Redesigning a nanobody against a Bacillota ribbon-helix-helix antitoxin

A loop glutamate stood out at this site, because three side chains of the starting nanobody converged on it, from CDR1 and CDR2. It belongs to the target, a ribbon-helix-helix domain antitoxin from a Bacillota toxin-antitoxin system. All structures here were computed, and each change in binding is a model's assessment of the interface, not a measurement.

Target sequence: MMEAIYTFNGKDITMNVCLQIRAVVNIIQEQLNLSFEDAMLEFYRSETYKTLQQTENALWAESPEFITDMFFAEREGREF

Starting nanobody: QVQLQESGGGLVQAGGSLRLSCAASGTISSKTRYGWYRQAPGKERELVAGITSRGRTYYADSVKSRFTISRDNAKNTVYLQMNSLKPEDTAVYYCAAFIYEGGLKVYWGQGTQVTVSS

Here is the predicted structure of the unmutated complex.
Amino acid sequence: MMEAIYTFNGKDITMNVCLQIRAVVNIIQEQLNLSFEDAMLEFYRSETYKTLQQTENALWAESPEFITDMFFAEREGREF
Amino acid sequence: QVQLQESGGGLVQAGGSLRLSCAASGTISSKTRYGWYRQAPGKERELVAGITSRGRTYYADSVKSRFTISRDNAKNTVYLQMNSLKPEDTAVYYCAAFIYEGGLKVYWGQGTQVTVSS
């Protein structure tokens, strides 16, 4: 799937968002012992990924560890 | 619940400075993120500055180098230092808090008026 262009405050941040996605998927892959493709699919299904795509909330500016913790909190049904 | 109260607005001459404060109360965590937004009459609300959970900052181009956002986690307070003010900075300034609890929740203050005269 071709990803949409990401902007924040009039600036093209597509590289920043794509690097964050890659970093988060790598952490998920390691923690769940999944192939990269399977970890990517797990992340793309999540509400965390949808929130990351809505760049106006500035989640892209947080660390990959922050975003990954959000993903696992969602997955496990626990408070973030 | 989170409540936000802005203060520090007022009337100032161009070139002057103001410091806005935003006191947050309620259920606040280390994961809370904050932003300052402004809305001039007849315009949409726009981002001015934001600060992440770990203190990374970002700014609108129109205020970069003139405004500084900061946070004091001991006081649950966010600040906006506004220097070299221009008439085009005139707006109602709003504080926002971003909290992730089963999804994104955004809390807004009531706003504080900043008026910059020429």

Numbering is sequential along each chain, not by an antibody scheme. The glutamate was target E62, met by binder R33, T52 and S53. Each trial was built on and compared with the reference, the best design up to that point.

Trial 1. The substitutions were S to M at position 53 and Y to R at position 59, both in CDR2. S53 had hydrogen bonded to target E62 through both backbone and side chain and rested against F66, while the Y59 backbone bonded to target N9. Predicted binding was much weaker, with no reliable placement of the nanobody. Methionine cannot replace a hydroxyl's hydrogen bond, which may have mattered, though R59 could also have contributed.

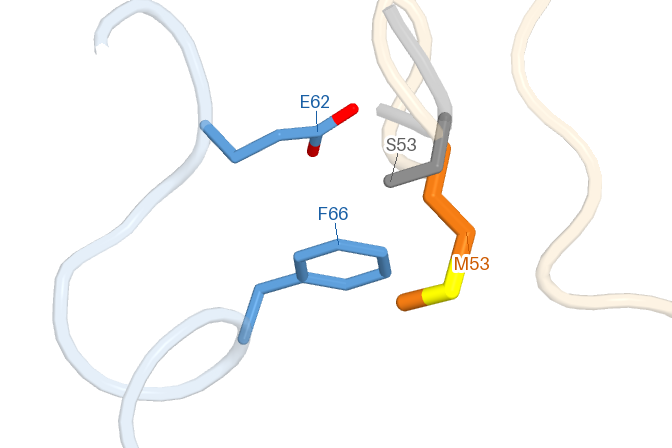
S to M at position 53 beside target E62 and F66, with the old side chain gray, the new one orange and target residues blue. Dashes in these pictures mark polar contacts in a single prediction; only those that persist from model to model count as bonds in the text.

Trial 2. CDR2 received R to S at position 54, R to A at position 56 and Y to R at position 58. R54 had grazed target E62 and S63, R56 had lain against A61 and bonded to its backbone, and Y58 had covered F8 and A58. The set was computed to be highly unfavorable. No dependable complex emerged, perhaps because alanine could not reach the A61 backbone and a charge now faced a nonpolar patch.

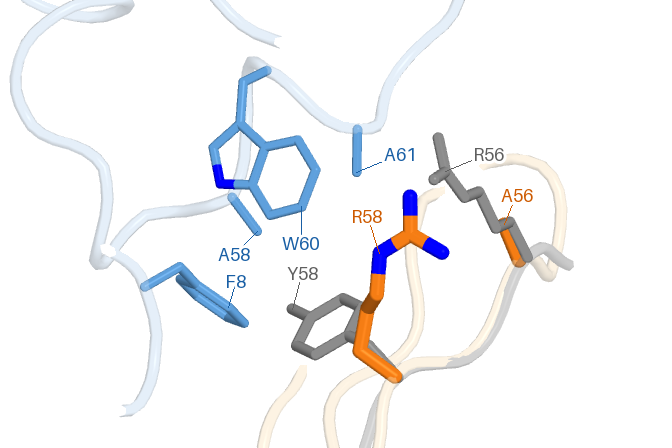
Y to R at position 58 and R to A at position 56, with target F8, A58, W60 and A61.

Trial 3. This combined R to K at position 56, Y to R at position 59 and, in CDR3, Y to R at position 100. The first two had bonded to target A61 and N9, and Y100 had leaned on M70 and F80. Predicted affinity was far lower, and the binding mode was uncertain. Arginine seems a poor partner for methionine and phenylalanine, but its effect was not isolated.

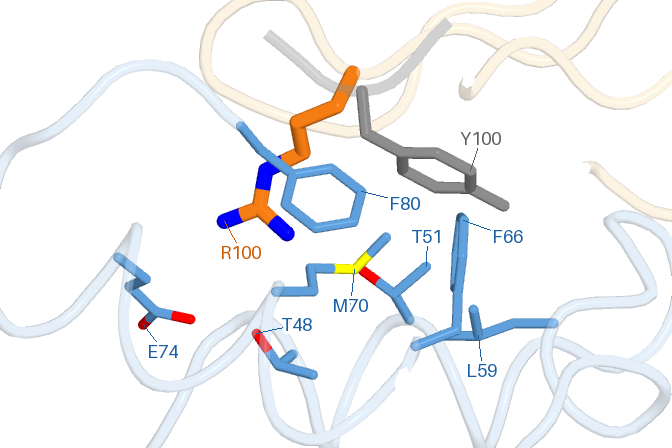
Y to R at position 100 among target residues including M70, E74 and F80.

Trial 4. T to S at position 52 came with S to P at position 53. T52 had sat against target A61 and E62, next to the S53 hydrogen bonds. The pair was predicted to be strongly deleterious and gave no trustworthy pose. Proline has neither a hydroxyl nor a backbone NH, so it probably could not hold E62 as serine had.

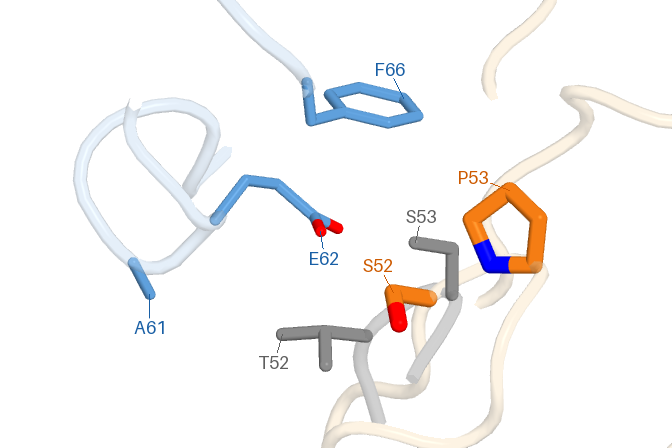
S to P at position 53 and T to S at position 52, near target A61, E62 and F66.

Trial 5. The only substitution was T to L at position 52, where threonine had touched target A61 and E62. It was predicted to be beneficial and became the reference. Leucine kept both partners, although binder R33 lost its salt bridge to E62 and binder L47 its contact with F8. A larger nonpolar side chain probably fitted better against the alanine and the glutamate's carbon stem.

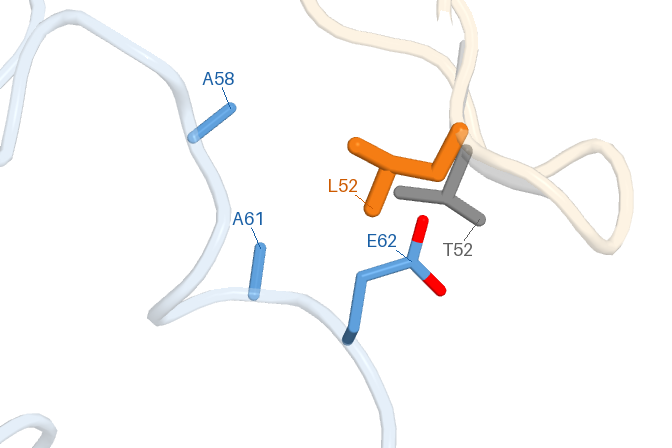
T to L at position 52 with target A58, A61 and E62.

Trial 6. CDR1 took K to F at position 31 and R to F at position 33. K31 had lain along target F66 and F80 and paired with D69, while R33 had bonded to the N57 backbone and touched L59 and E62. Modelled binding was far weaker, with no settled orientation. Phenylalanine offers neither charge nor hydrogen bond donors, a likely handicap on this acidic surface.

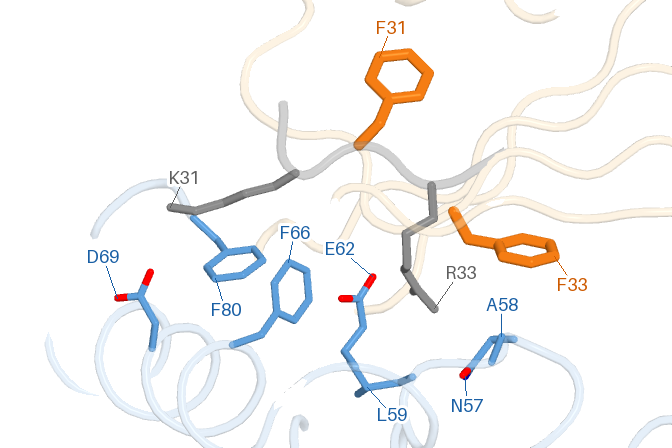
K to F at position 31 and R to F at position 33, overlaid on the earlier pose near target N57, E62, F66 and D69.

Trial 7. The substitutions were R to Q at position 33, Y to D at position 58 and Y to P at position 100. These residues had met target N57, L59 and E62; F8 and A58; and M70 and F80, respectively. The combination was computed to be very unfavorable, and the model could not place it with confidence. Losing two aromatic rings and a positive charge together left several possible causes.

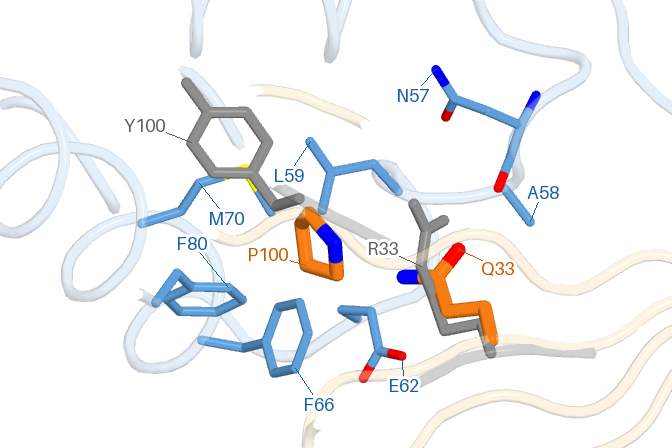
R to Q at position 33 and Y to P at position 100, overlaid on the earlier pose with target N57, L59, M70 and F80.

Trial 8. K to Y at position 31 was tried alone, replacing the lysine that had touched target F66, F80 and D69. Predicted affinity was much lower. No credible pose remained, so the neighboring phenylalanines apparently did not make this a place for another ring. The lost charge or the added bulk could explain it.

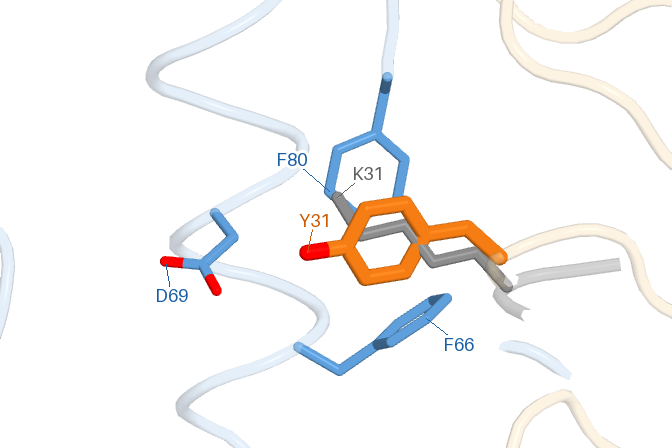
K to Y at position 31 beside target F66, D69 and F80.

Trial 9. R to I at position 33 accompanied F to Y at position 98 and Y to F at position 100. R33 and F98 had both contacted target N57, and Y100 had touched M70 and F80. The trio was predicted to be severely deleterious, leaving the complex poorly defined. Isoleucine could not supply arginine's hydrogen bond, but the aromatic swaps could not be judged separately.

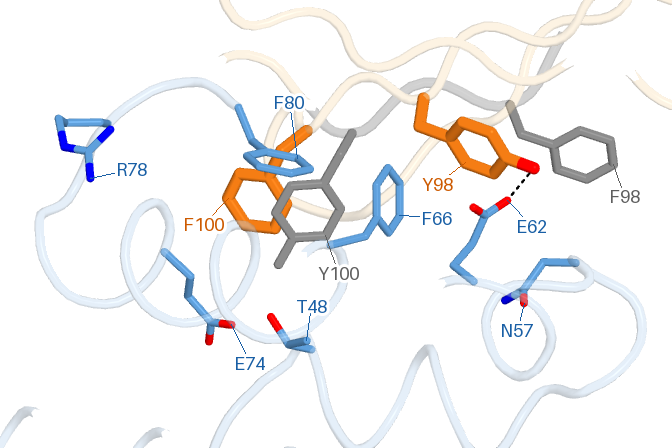
Y to F at position 100 and F to Y at position 98, with target residues including T48, N57, E74 and F80.

Trial 10. This paired R to F at position 33 with Y to L at position 100, changing the partners of target N57, L59 and E62 and of M70 and F80. Predicted binding was again much weaker, without a convincing pose. Loss of R33 was a recurring suspect, though leucine may also have been a poor substitute for a ring.

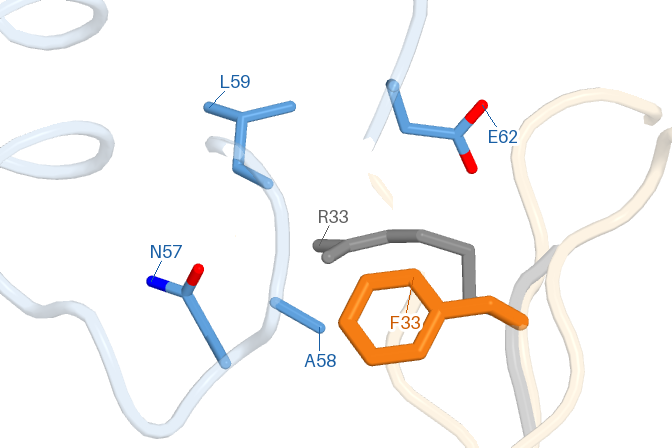
R to F at position 33, overlaid on the earlier pose beside target N57, A58, L59 and E62.

Trial 11. Y to H at position 34, in CDR1, came with L to S at position 52. Y34 had made no consistent target contact, and L52 had covered A61 and E62. The result was computed to be strongly unfavorable, with no reliable docking. Serine presumably gave up leucine's packing, and histidine may have disturbed the nanobody's own structure.

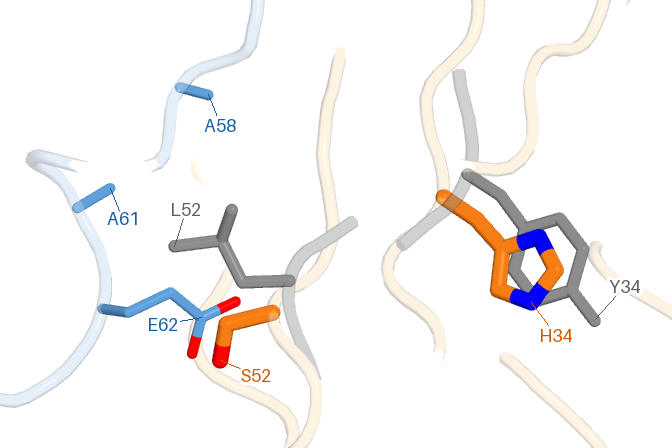
L to S at position 52 and Y to H at position 34, with target A58, A61 and E62.

Trial 12. The substitutions were R to V at position 33, L to R at position 52 and Y to S at position 59. R33 and L52 had flanked target E62, with R33 also bonding to N57 and Y59 to N9. Predicted affinity fell sharply, and the pose was unresolved. An arginine at 52 evidently did not make up for whatever these changes cost.

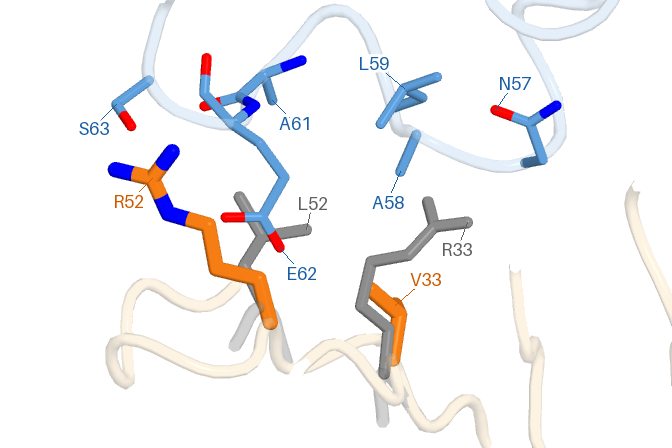
L to R at position 52 and R to V at position 33, overlaid on the earlier pose near target N57, A61 and E62.

Trial 13. CDR3 received Y to F at position 100 and K to H at position 105. Y100 had rested on target M70 and F80, whereas K105 had no lasting contact. Predicted binding was much stronger, and this became the reference. F100 kept those partners and added E47, T48, T51 and E74, while binder R33 gained another hydrogen bond to N57. Without its hydroxyl, the ring may have settled deeper between the helices. H105 made no steady contact, but an indirect contribution could not be excluded.

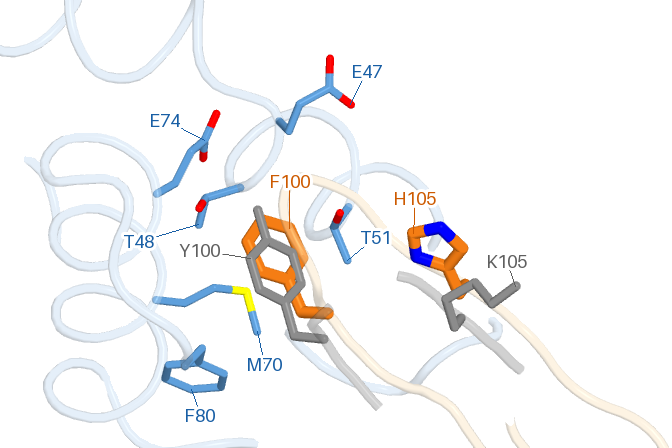
Y to F at position 100 and K to H at position 105, with target E47, T48, T51, M70, E74 and F80.

Trial 14. This tried S to N at position 29 and Y to F at position 34 in CDR1, with V to S at position 106 in CDR3. None had touched the target consistently. The set was predicted to be neutral and was not kept. N29 bonded to the target F80 backbone, and framework Y37, R45 and W108 reached target E56. These added contacts did not explain the unchanged outcome.

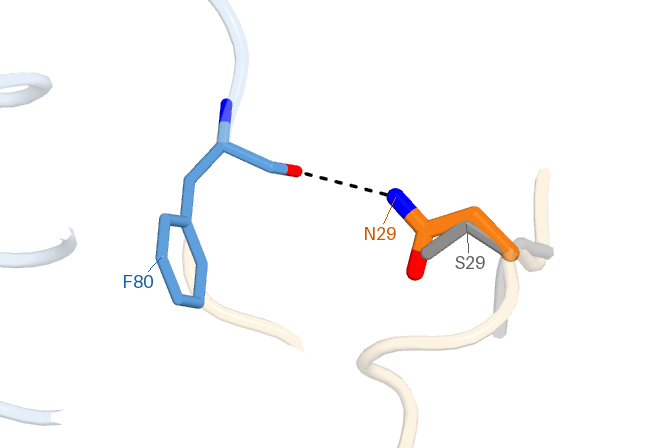
S to N at position 29 beside target F80.

Trial 15. Y to I at position 58 joined G to N at position 102 and L to T at position 104. Y58 had covered target F8 and A58, G102 had brushed E47, and L104 had lain on T51 and N57. Predicted affinity was far lower. I58 touched F8 and W60, T104 bonded to T51, and N102 had no steady partner. Binder R33 regained its E62 salt bridge but lost L59 and one bond to N57, K31 left F66, and binder E101 approached target E79. Reduced packing around N57 and that charge repulsion may have outweighed the gains.

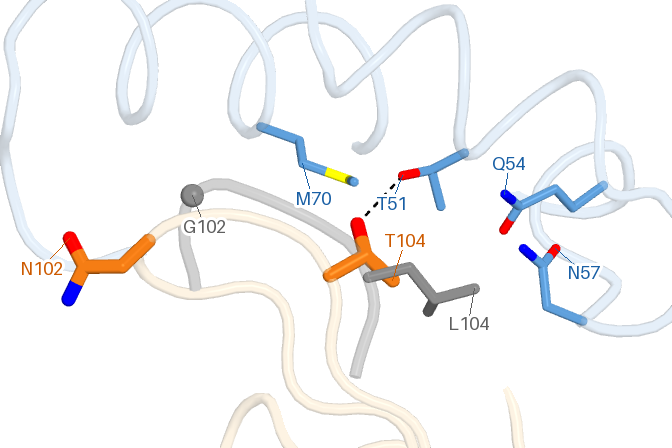
L to T at position 104 and G to N at position 102, with target T51, Q54, N57 and M70.

Trial 16. S to N at position 29 and V to S at position 106, both previously without steady contacts, were combined with Y to L at position 58, the partner of target F8 and A58. The set was computed to be favorable and became the reference. L58 touched only F8, N29 bonded to the F80 backbone, and S106 remained unengaged. Binder Y37 and R45 reached target E56, and R33 gained F66, while K31 lost F66 and D69. Comparison with trial 14 pointed to leucine fitting F8 well, although keeping Y34 could also have mattered.

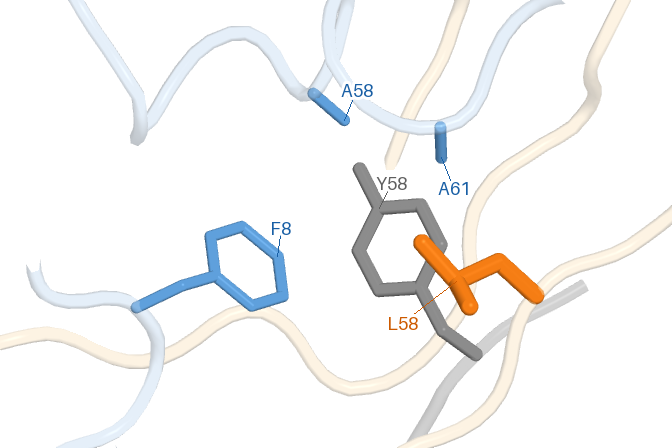
Y to L at position 58 with target F8, A58 and A61.

Trial 17. CDR3 took F to L at position 98, G to S at position 102 and G to Q at position 103. F98 had pressed on target N57, and both glycines had skimmed E47. The set was predicted to be strongly deleterious. L98 still touched N57, S102 met E74 and Q103 grazed T51. As in trial 15, binder R33 traded L59 and a bond to N57 for the E62 salt bridge, and here L52 also lost E62. Replacing flexible glycines or shrinking residue 98 may have shifted the fit.

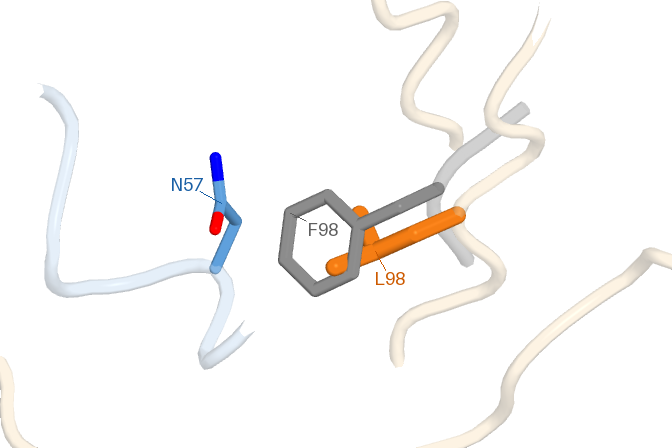
F to L at position 98 beside target N57.

The best design was that of trial 16, with predicted binding far stronger than the start and a confidently modelled interface. It carried N29, L52, L58, F100, H105 and S106.

Final nanobody: QVQLQESGGGLVQAGGSLRLSCAASGTINSKTRYGWYRQAPGKERELVAGILSRGRTLYADSVKSRFTISRDNAKNTVYLQMNSLKPEDTAVYYCAAFIFEGGLHSYWGQGTQVTVSS

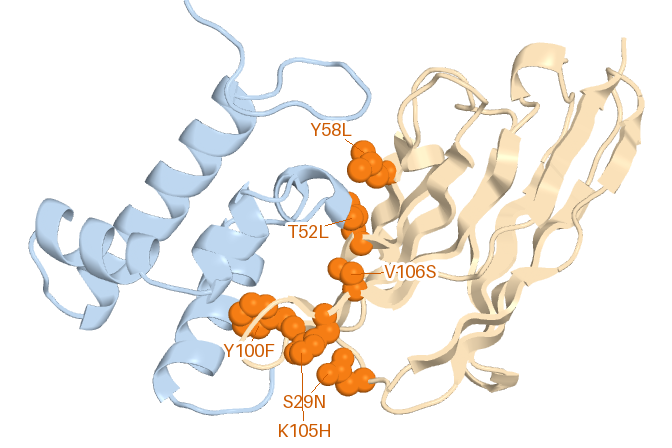
The final complex, with the target pale blue, the binder pale orange and side chains differing from the start as orange spheres.

For this target, the predictions favor nonpolar side chains at three binder positions: leucine at 52 against A61 and E62, leucine at 58 against F8, and phenylalanine at 100 between the helices, beside M70 and F80. Only the first was tested alone. Around them, they favor keeping the small hydroxyl of S53 and the charge of R56 for target E62, R33 for hydrogen bonds to N57, and F98 and L104 for packing on N57. Binder K31 lay on target F80, and framework R45 and D61 complemented target E56 and K11.

The clearest thing to avoid is tyrosine at 31. Replacing R33, S53, R56 or the CDR3 glycines, or putting a charge at 52, 58 or 100, was also predicted to weaken binding, though always alongside other substitutions. An extra salt bridge or hydrogen bond did not by itself signal higher predicted affinity.